# Tuning a nanobody against a DUF2442 protein

The target is a bacterial DUF2442 domain-containing protein.

Target sequence: MNIIKRVKPLPNFQIELTYSDGEAILVDFKPVIAQGGVFSRLSDPDLFNQVKAGGDGRYIEWPNGVDFCADALRRQAEQKV

Starting nanobody, numbered sequentially along the chain: QVQLQESGGGLVQAGGSLRLSCAASGSTSSISIMGWYRQAPGKLRELVAAITGRGITDYADSVKGRFTISRDNAKNTVYLQMNSLKAEDTAVYYCNAHDRGNPLGPGYWGQGTQVTVSS

Modelled complex:
């Protein structure tokens, strides 16, 4: 079970996620934003930068209700490398 | 796996109302955002309305004030109340659910229900 300990938004719609085992991953959210719909709202930097860990590190979330699971983010980032 | 079943579409005169329903079945615990998209012939699929598990809603500008999305979490069902329908609302309406466990994927889609608004 992956636990996110730190969420750091970065320029160009990237987020660095540090997990409880000390490993960090970098996730590029531009493809998600490009899907449109509710995800295109994240193209506003003021909203994007409000990302935080939720559920005691089990997901990340934004104030508009978009969220992503910690396990899924790590798994998909590893598969794309 | 999640399956989505739309209902409630049909033919209606301009100014009329329809209520769409979308029931989710299967492994529904990972669903976070549900919503409605529509696609008219020759056009791209567009967002109509979305609702999160926490009840936060988002609407396309073209439907604000006329359409209302709601969600019954006990039944894993989302509704779209469509009032004051216009000819430009004619489209196939698709239910969509975002899977928290596959965040970079397209989620789950229903087969669509036709809404036709006549003058």
């Amino acid at each position: 079970m992956n636990i996110i300990k730190r969420v750091k938004p970065l320029p160009n719609f990237q987020i660095e996620l540090t997990y409880s085992d000390g490993e960090a991953i970098l996730v590029d959210f531009k493809p998600v934003i490009a899907q449109g719909g509710v995800f295109s709202r994240l193209s506003d930097p003021d909203l994007f930068n409000q990302v935080k860990a939720g559920g005691d590190g089990r997901y990340i979330e934004w104030p508009n209700g978009v969220d992503f699971c910690a396990d899924a983010l790590r798994r998909q980032a590893e598969q794309k490398v | 796996q999640v399956q989505l079943q739309e209902s409630g579409g049909g033919l209606v005169q301009a100014g009329g109302s329809l209520r769409l329903s979308c029931a989710a079945s299967g492994s529904t615990s990972s669903i976070s955002i549900m919503g409605w998209y529509r696609q008219a012939p020759g056009k791209l699929r567009e967002l109509v309305a979305a609702i999160t598990g926490r009840g936060i809603t988002d609407y396309a500008d073209s439907v604000k004030g006329r359409f209302t999305i709601s969600r019954d979490n006990a039944k894993n069902t989302v509704y779209l109340q469509m009032n004051s329908l216009k000819a430009e609302d004619t489209a196939v309406y698709y239910c969509n659910a975002h899977d928290r466990g596959n965040p970079l994927g397209p989620g789950y889609w229903g087969q669509g229900t036709q809404v036709t608004v006549s003058s």

Every structure and outcome here is computational, the verdict of a prediction model and not of an assay.

## The CDR3 tip and the edge of CDR2

The first variant changed G to D at position 101 and N to V at position 102, both in the binder's CDR3 loop. The backbone of G101 had hydrogen-bonded to target R75, and N102 to target Q76. Predicted affinity increased, and this variant became the reference, the design on which further mutations were made. D101 only grazed target C69 and A72, and V102 had no lasting contact, but binder L104 now rested against target V32. The loop may have settled differently, though neither mutation can take the credit alone.

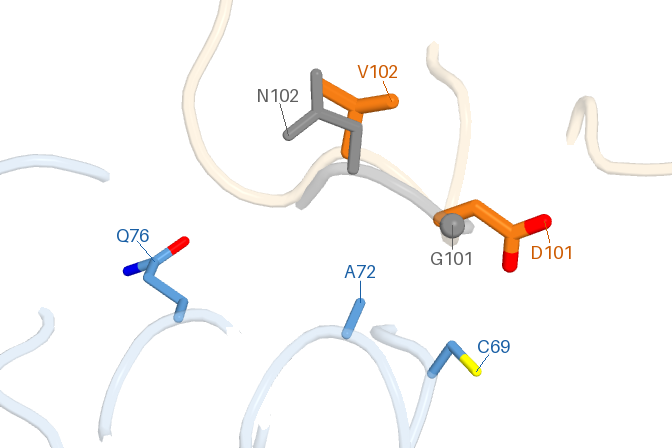
G to D at position 101 and N to V at position 102, with old side chains in gray, new ones in orange, and target C69, A72 and Q76 in blue. Only one of the repeated predictions is pictured each time, with dashes for its possible hydrogen bonds; a bond that most other predictions lack is treated as absent in the text.

In CDR2, the binder's Y59 hydrogen-bonded through its backbone to target R41. Changing Y to W at position 59 left predicted affinity about the same, and the reference stayed. The bond remained too, probably because it did not depend on the side chain.

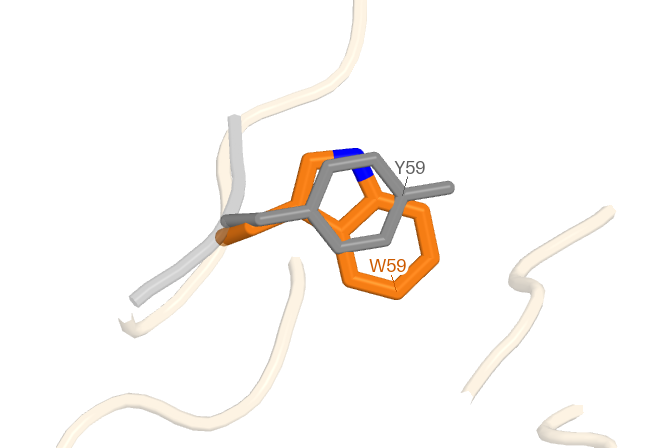
Y to W at binder position 59, with no target residue near enough to be drawn.

Next came D to S at position 101, where the aspartate lightly brushed target C69 and A72. Predicted affinity was essentially unchanged, so D101 was retained. Serine skimmed the same residues plus target R75, suggesting that the negative charge contributed little in this design.

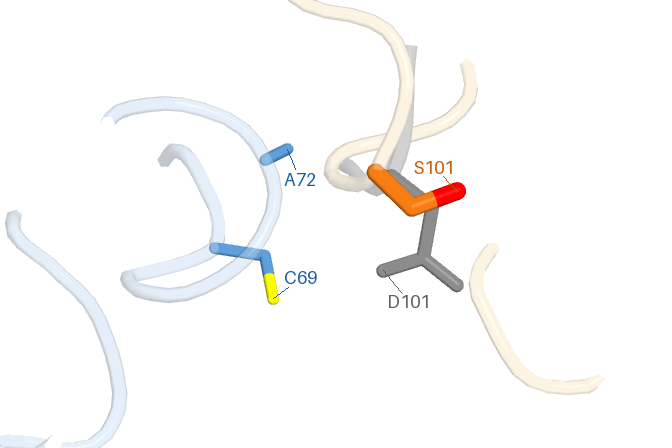
D to S at position 101, beside target C69 and A72.

## Where CDR1 and CDR3 meet the target

One variant combined I to L at position 33, in CDR1, with R to Y at position 100. I33 had leaned on target V66, while R100 formed a salt bridge with target D67 and a backbone-to-backbone hydrogen bond with target C69. Predicted affinity was lower, and the pair was dropped. The binder could not be placed with confidence, so there were no new contacts to interpret. Tyrosine cannot form that salt bridge, but either mutation could have been responsible.

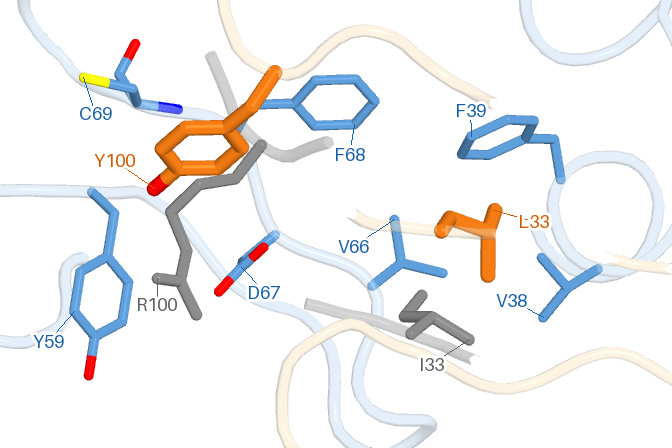
I to L at position 33 and R to Y at position 100, with target residues including V38, V66, D67 and C69.

I to L at position 33 was then tried alone, again altering the side chain against target V66. This also decreased predicted affinity and was set aside. The binding geometry was again uncertain, leaving the cause unclear, but leucine was unfavorable in this reference even with R100 intact.

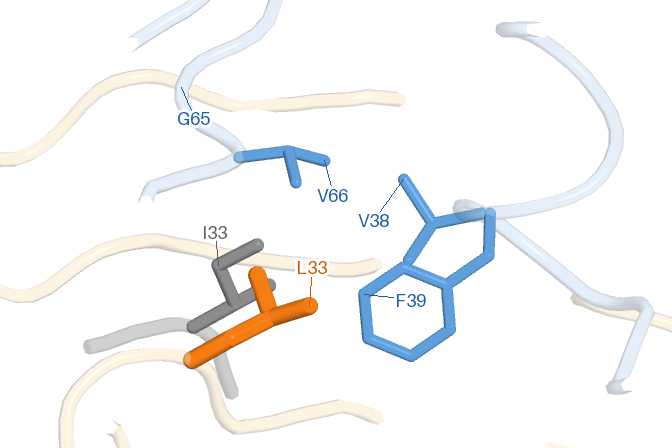
I to L at position 33, near target V38, F39, G65 and V66.

Back in CDR3, P to F at position 103 replaced a proline that lay against target F68, A72 and L73. Predicted affinity was far higher, making this the new reference. The phenylalanine contacted target V27, F29, V32, F68, L73 and Q76, so its large ring probably filled a mostly hydrophobic pocket that proline only partly occupied. Nearby, binder H98 gained contact with target F68 and a hydrogen bond to the backbone of target D67. Binder R100 also met target Y59, while binder L104 left target Q76.

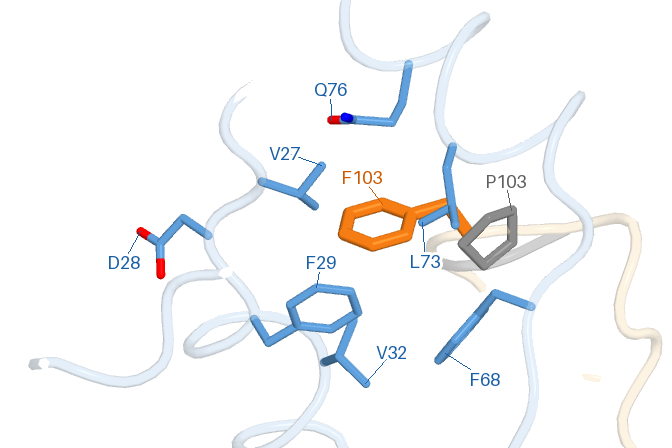
P to F at position 103, among target V27, F29, V32, F68, L73 and Q76.

## The CDR2 flank and its neighboring loops

Binder I56 sat against target N64. With I to F at position 56, predicted affinity decreased, and the isoleucine stayed. The new ring made only glancing contact with target P63. Binder Y59 lost its hydrogen bond to target R41, and binder R100 lost contact with target Y59. A bulky ring beside this target loop may have nudged the binder out of position.

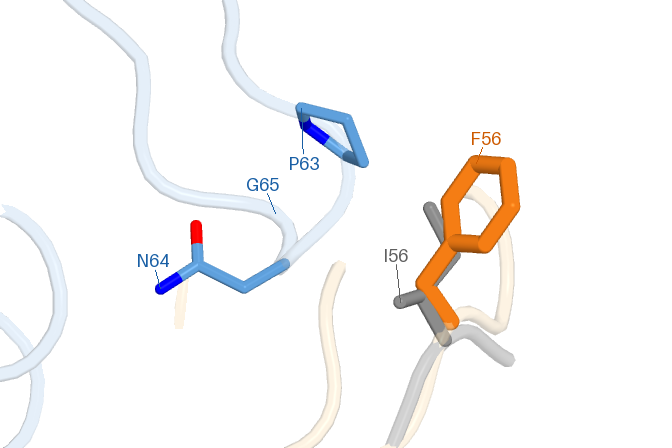
I to F at position 56, next to target P63, N64 and G65.

Another variant paired I to L at position 33 with L to A at position 104. In the reference, I33 touched target G65 and V66, and L104 covered target P31, V32 and Q35. There was no appreciable change in predicted affinity, and neither mutation was kept. L33 shifted to target V38, the short A104 scarcely reached the target, and binder D58 stopped packing against target R41. Both mutations may have been harmless, or their effects may have canceled.

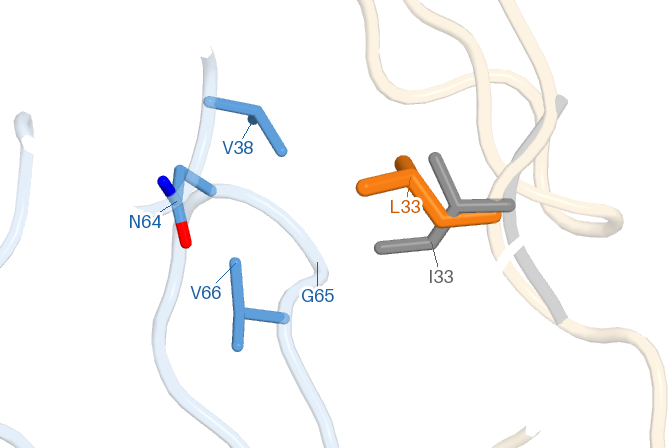
I to L at position 33, with target V38, N64, G65 and V66.

I to D at position 33 was tested alongside F to P at position 103. The isoleucine had contacted target G65 and V66, and the phenylalanine had occupied the pocket around target F29 and F68. Predicted affinity decreased sharply, so the reference stood. No reliable binding geometry emerged. Undoing the earlier gain at 103 plausibly explained much of the loss, and a charge beside the target's nonpolar V66 may have added to it.

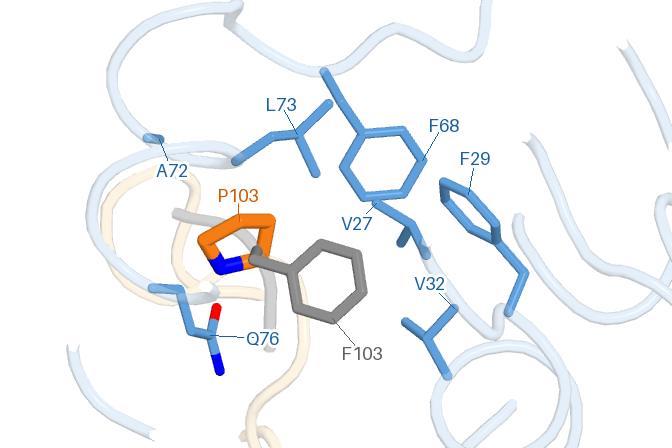
F to P at position 103, with target V27, F29, V32, F68, A72, L73 and Q76.

## Around the target's D67 to C69 strand

The mutation D to V at position 101 altered a residue that, in this reference, hydrogen-bonded through its backbone to target R75. Predicted affinity was much lower, and valine was discarded. It kept that bond and pressed against target C69, but binder H98 lost its contacts with target D67 and F68, and binder I33 lost target G65. Valine branches close to the backbone, unlike glycine, aspartate or serine, and may have distorted the loop.

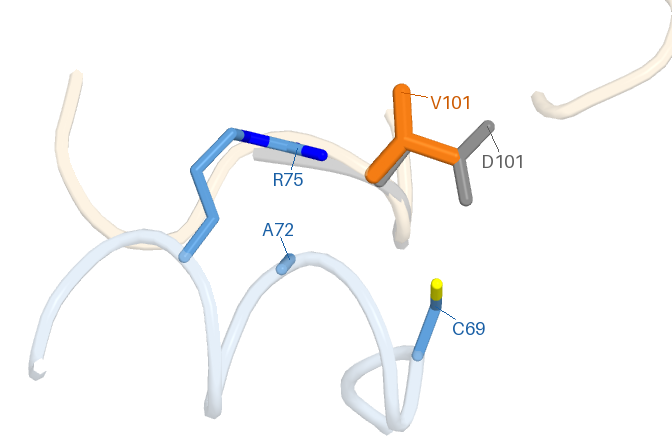
D to V at position 101, near target C69, A72 and R75.

The next variant changed I to T at position 56 and R to T at position 100. I56 had touched target N64. R100 had lain along target Y59 and D67, forming a salt bridge with D67 and a backbone bond with target C69. A large decrease in predicted affinity followed, and the variant was not carried forward.

T56 contacted target N64 and G65, while T100 kept only the backbone bond. Binder R54 took up the contacts with target Y59 and D67, but binder H98 lost its hold on target D67 and F68, and binder I33 on target G65. Removing the long, charged arginine is a plausible cause, although it was not tested alone.

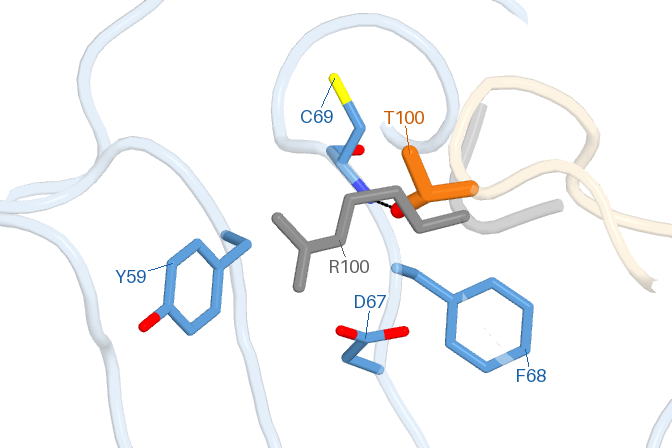
R to T at position 100, alongside target Y59, D67, F68 and C69.

R to G at position 54 was then combined with F to P at position 103. R54 had formed a salt bridge with target E61, and F103 had sat in the hydrophobic pocket. Predicted affinity came out far lower, leaving the reference in place. The modelled complex was too uncertain to read contacts from. Losing the aromatic ring could account for the result, so it said little about position 54.

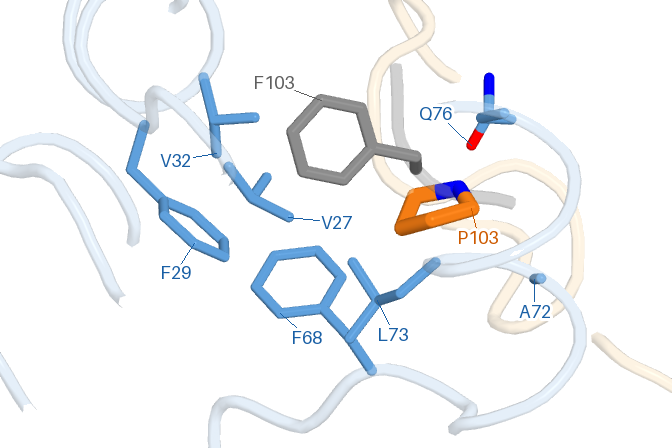
F to P at position 103, surrounded by target residues including V27, F29, F68 and L73.

## CDR1 and the polar contacts

Two familiar mutations came together in I to L at position 33 and D to S at position 101. I33 had rested on target G65 and V66, and the D101 backbone had bonded to target R75. Predicted affinity increased, and the variant became the reference. L33 moved onto target V38 and S101 preserved the backbone bond, while binder D58 no longer packed against target R41.

Before F103 arrived, this leucine alone had lowered predicted affinity and this serine alone had made no real difference. Their effects therefore seemed to depend on each other or on the altered CDR3, and the contacts did not reveal which.

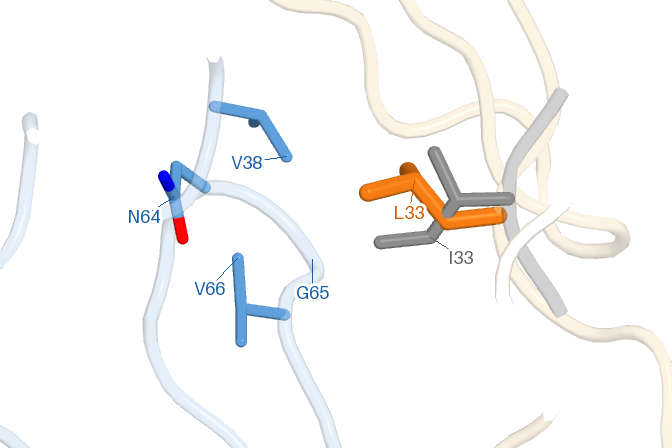
I to L at position 33, shown against target V38, N64, G65 and V66.

S to A at position 32 and R to K at position 54 addressed the binder's hydrogen bond to target D67 and its salbridge to target E61, respectively. Predicted affinity decreased greatly, and both were rejected. Lysine maintained the salt bridge, but alanine had no stable contact. Binder H98 again lost target D67 and F68, and binder R100 lost target Y59. The serine hydroxyl may have helped organize the network around target D67, though an effect of lysine cannot be excluded.

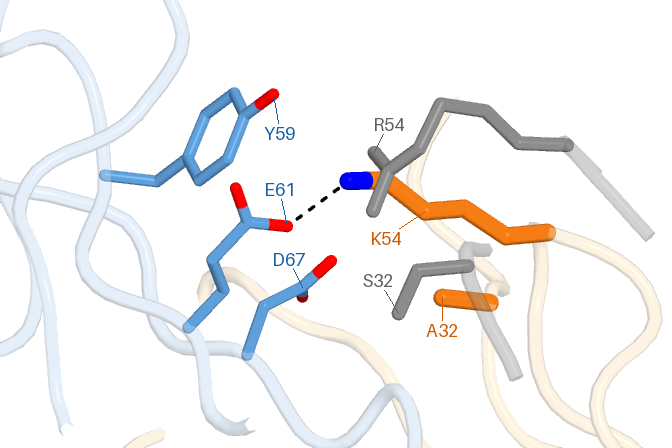
S to A at position 32 and R to K at position 54, with target Y59, E61 and D67.

Within CDR2, R to M at position 54 accompanied Y to G at position 59. The arginine had paired with target E61, and the tyrosine's backbone with target R41. Predicted affinity held roughly steady, and the reference was kept. M54 found no consistent partner, while G59 still made the backbone bond. This suggested that neither the salt bridge nor the binder's tyrosine ring was essential.

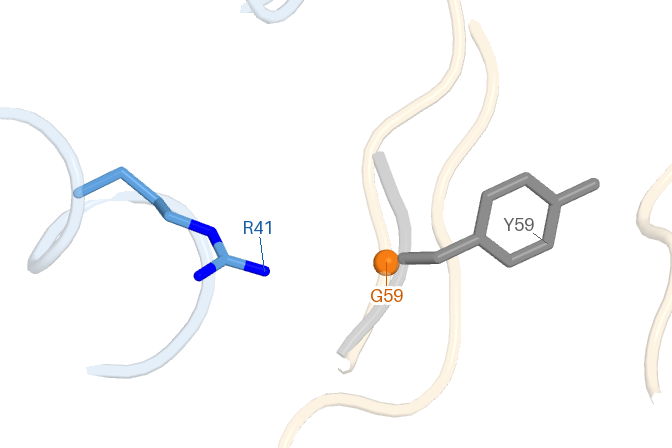
Y to G at binder position 59, beside target R41.

## CDR3 along the target's helices

A further variant made the mutations R to P at position 100 and F to I at position 103. R100 had engaged target Y59, D67 and C69, and F103 had spanned the pocket from target V27 to Q76. Predicted affinity was lower, so neither was adopted. P100 touched target D67 and F68 and kept the backbone bond to C69, but offered no salt bridge. I103 contacted target F68, A72, L73 and Q76 without reaching V27, F29 or V32, and binder I56 lost target N64. The missing charge and the less completely filled pocket may both have contributed.

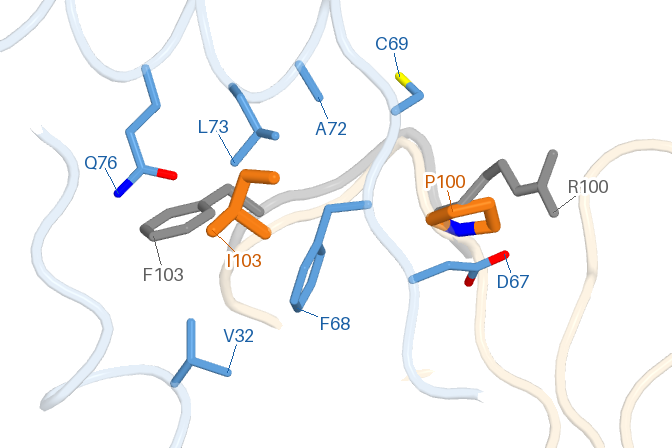
R to P at position 100 and F to I at position 103, with target residues including V32, D67, F68, C69 and L73.

I to L at position 56 was paired with G to A at position 105. I56 had contacted target N64, and the G105 backbone had hydrogen-bonded to target Q35. The pair decreased predicted affinity and was not kept. L56 still met target N64, whereas A105 lost the bond and only brushed Q35. Glycine's flexibility may have allowed that bond, but the leucine could also have played a part.

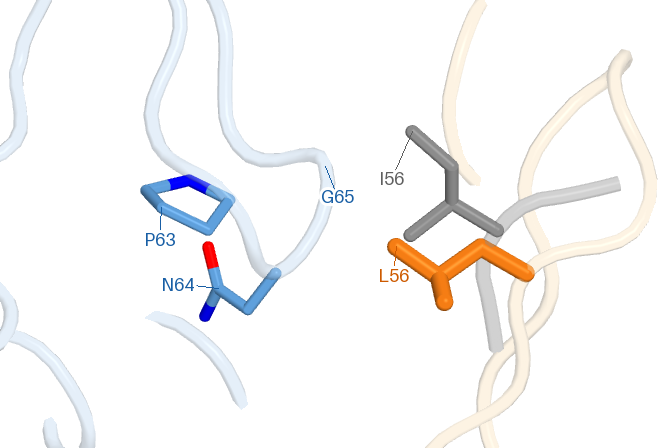
I to L at position 56, near target P63, N64 and G65.

## The whole interface

The best design overall carried I to L at position 33, G to S at position 101, N to V at position 102 and P to F at position 103. Its predicted affinity was far higher than that of the starting nanobody, and its interface was modelled with confidence.

Final sequence: QVQLQESGGGLVQAGGSLRLSCAASGSTSSISLMGWYRQAPGKLRELVAAITGRGITDYADSVKGRFTISRDNAKNTVYLQMNSLKAEDTAVYYCNAHDRSVFLGPGYWGQGTQVTVSS

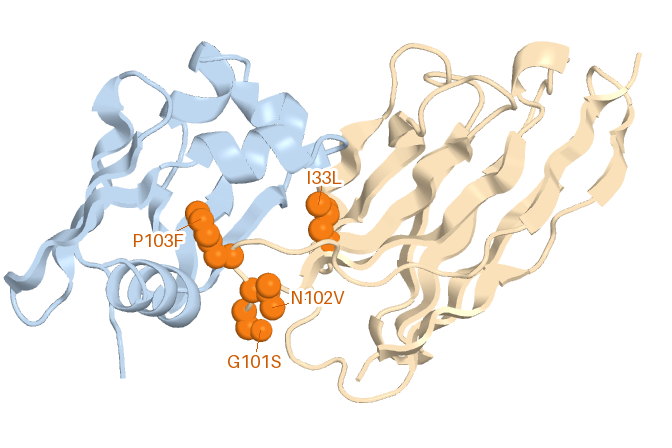
The final complex, with the target in pale blue, the binder in pale orange and the side chains that differ from the start as orange spheres.

Most clearly, the predictions favor a large aromatic side chain at binder position 103, where phenylalanine reached target V27, F29 and V32 as well as F68 and L73. They also favor keeping the network around target D67: a hydroxyl at binder position 32, histidine at 98 and a long, positive arginine at 100. That evidence is less direct, because positions 32 and 100 were only mutated alongside others and H98 was never changed.

Around this core, the favored binder has serine or aspartate at 101, isoleucine at 56 and glycine at 105. Position 33 appears to suit an aliphatic side chain near target V38 and V66, with the choice of leucine or isoleucine depending on the rest of the design. Binder position 59 bonds through its backbone and looks permissive, and the charge at 54 may be dispensable.

The predictions argue against proline at 103, valine at 101 and phenylalanine at 56, and more tentatively against a charge at 33. For this target, they favor added hydrophobic bulk where a pocket can receive it and the neighboring polar contacts stay intact.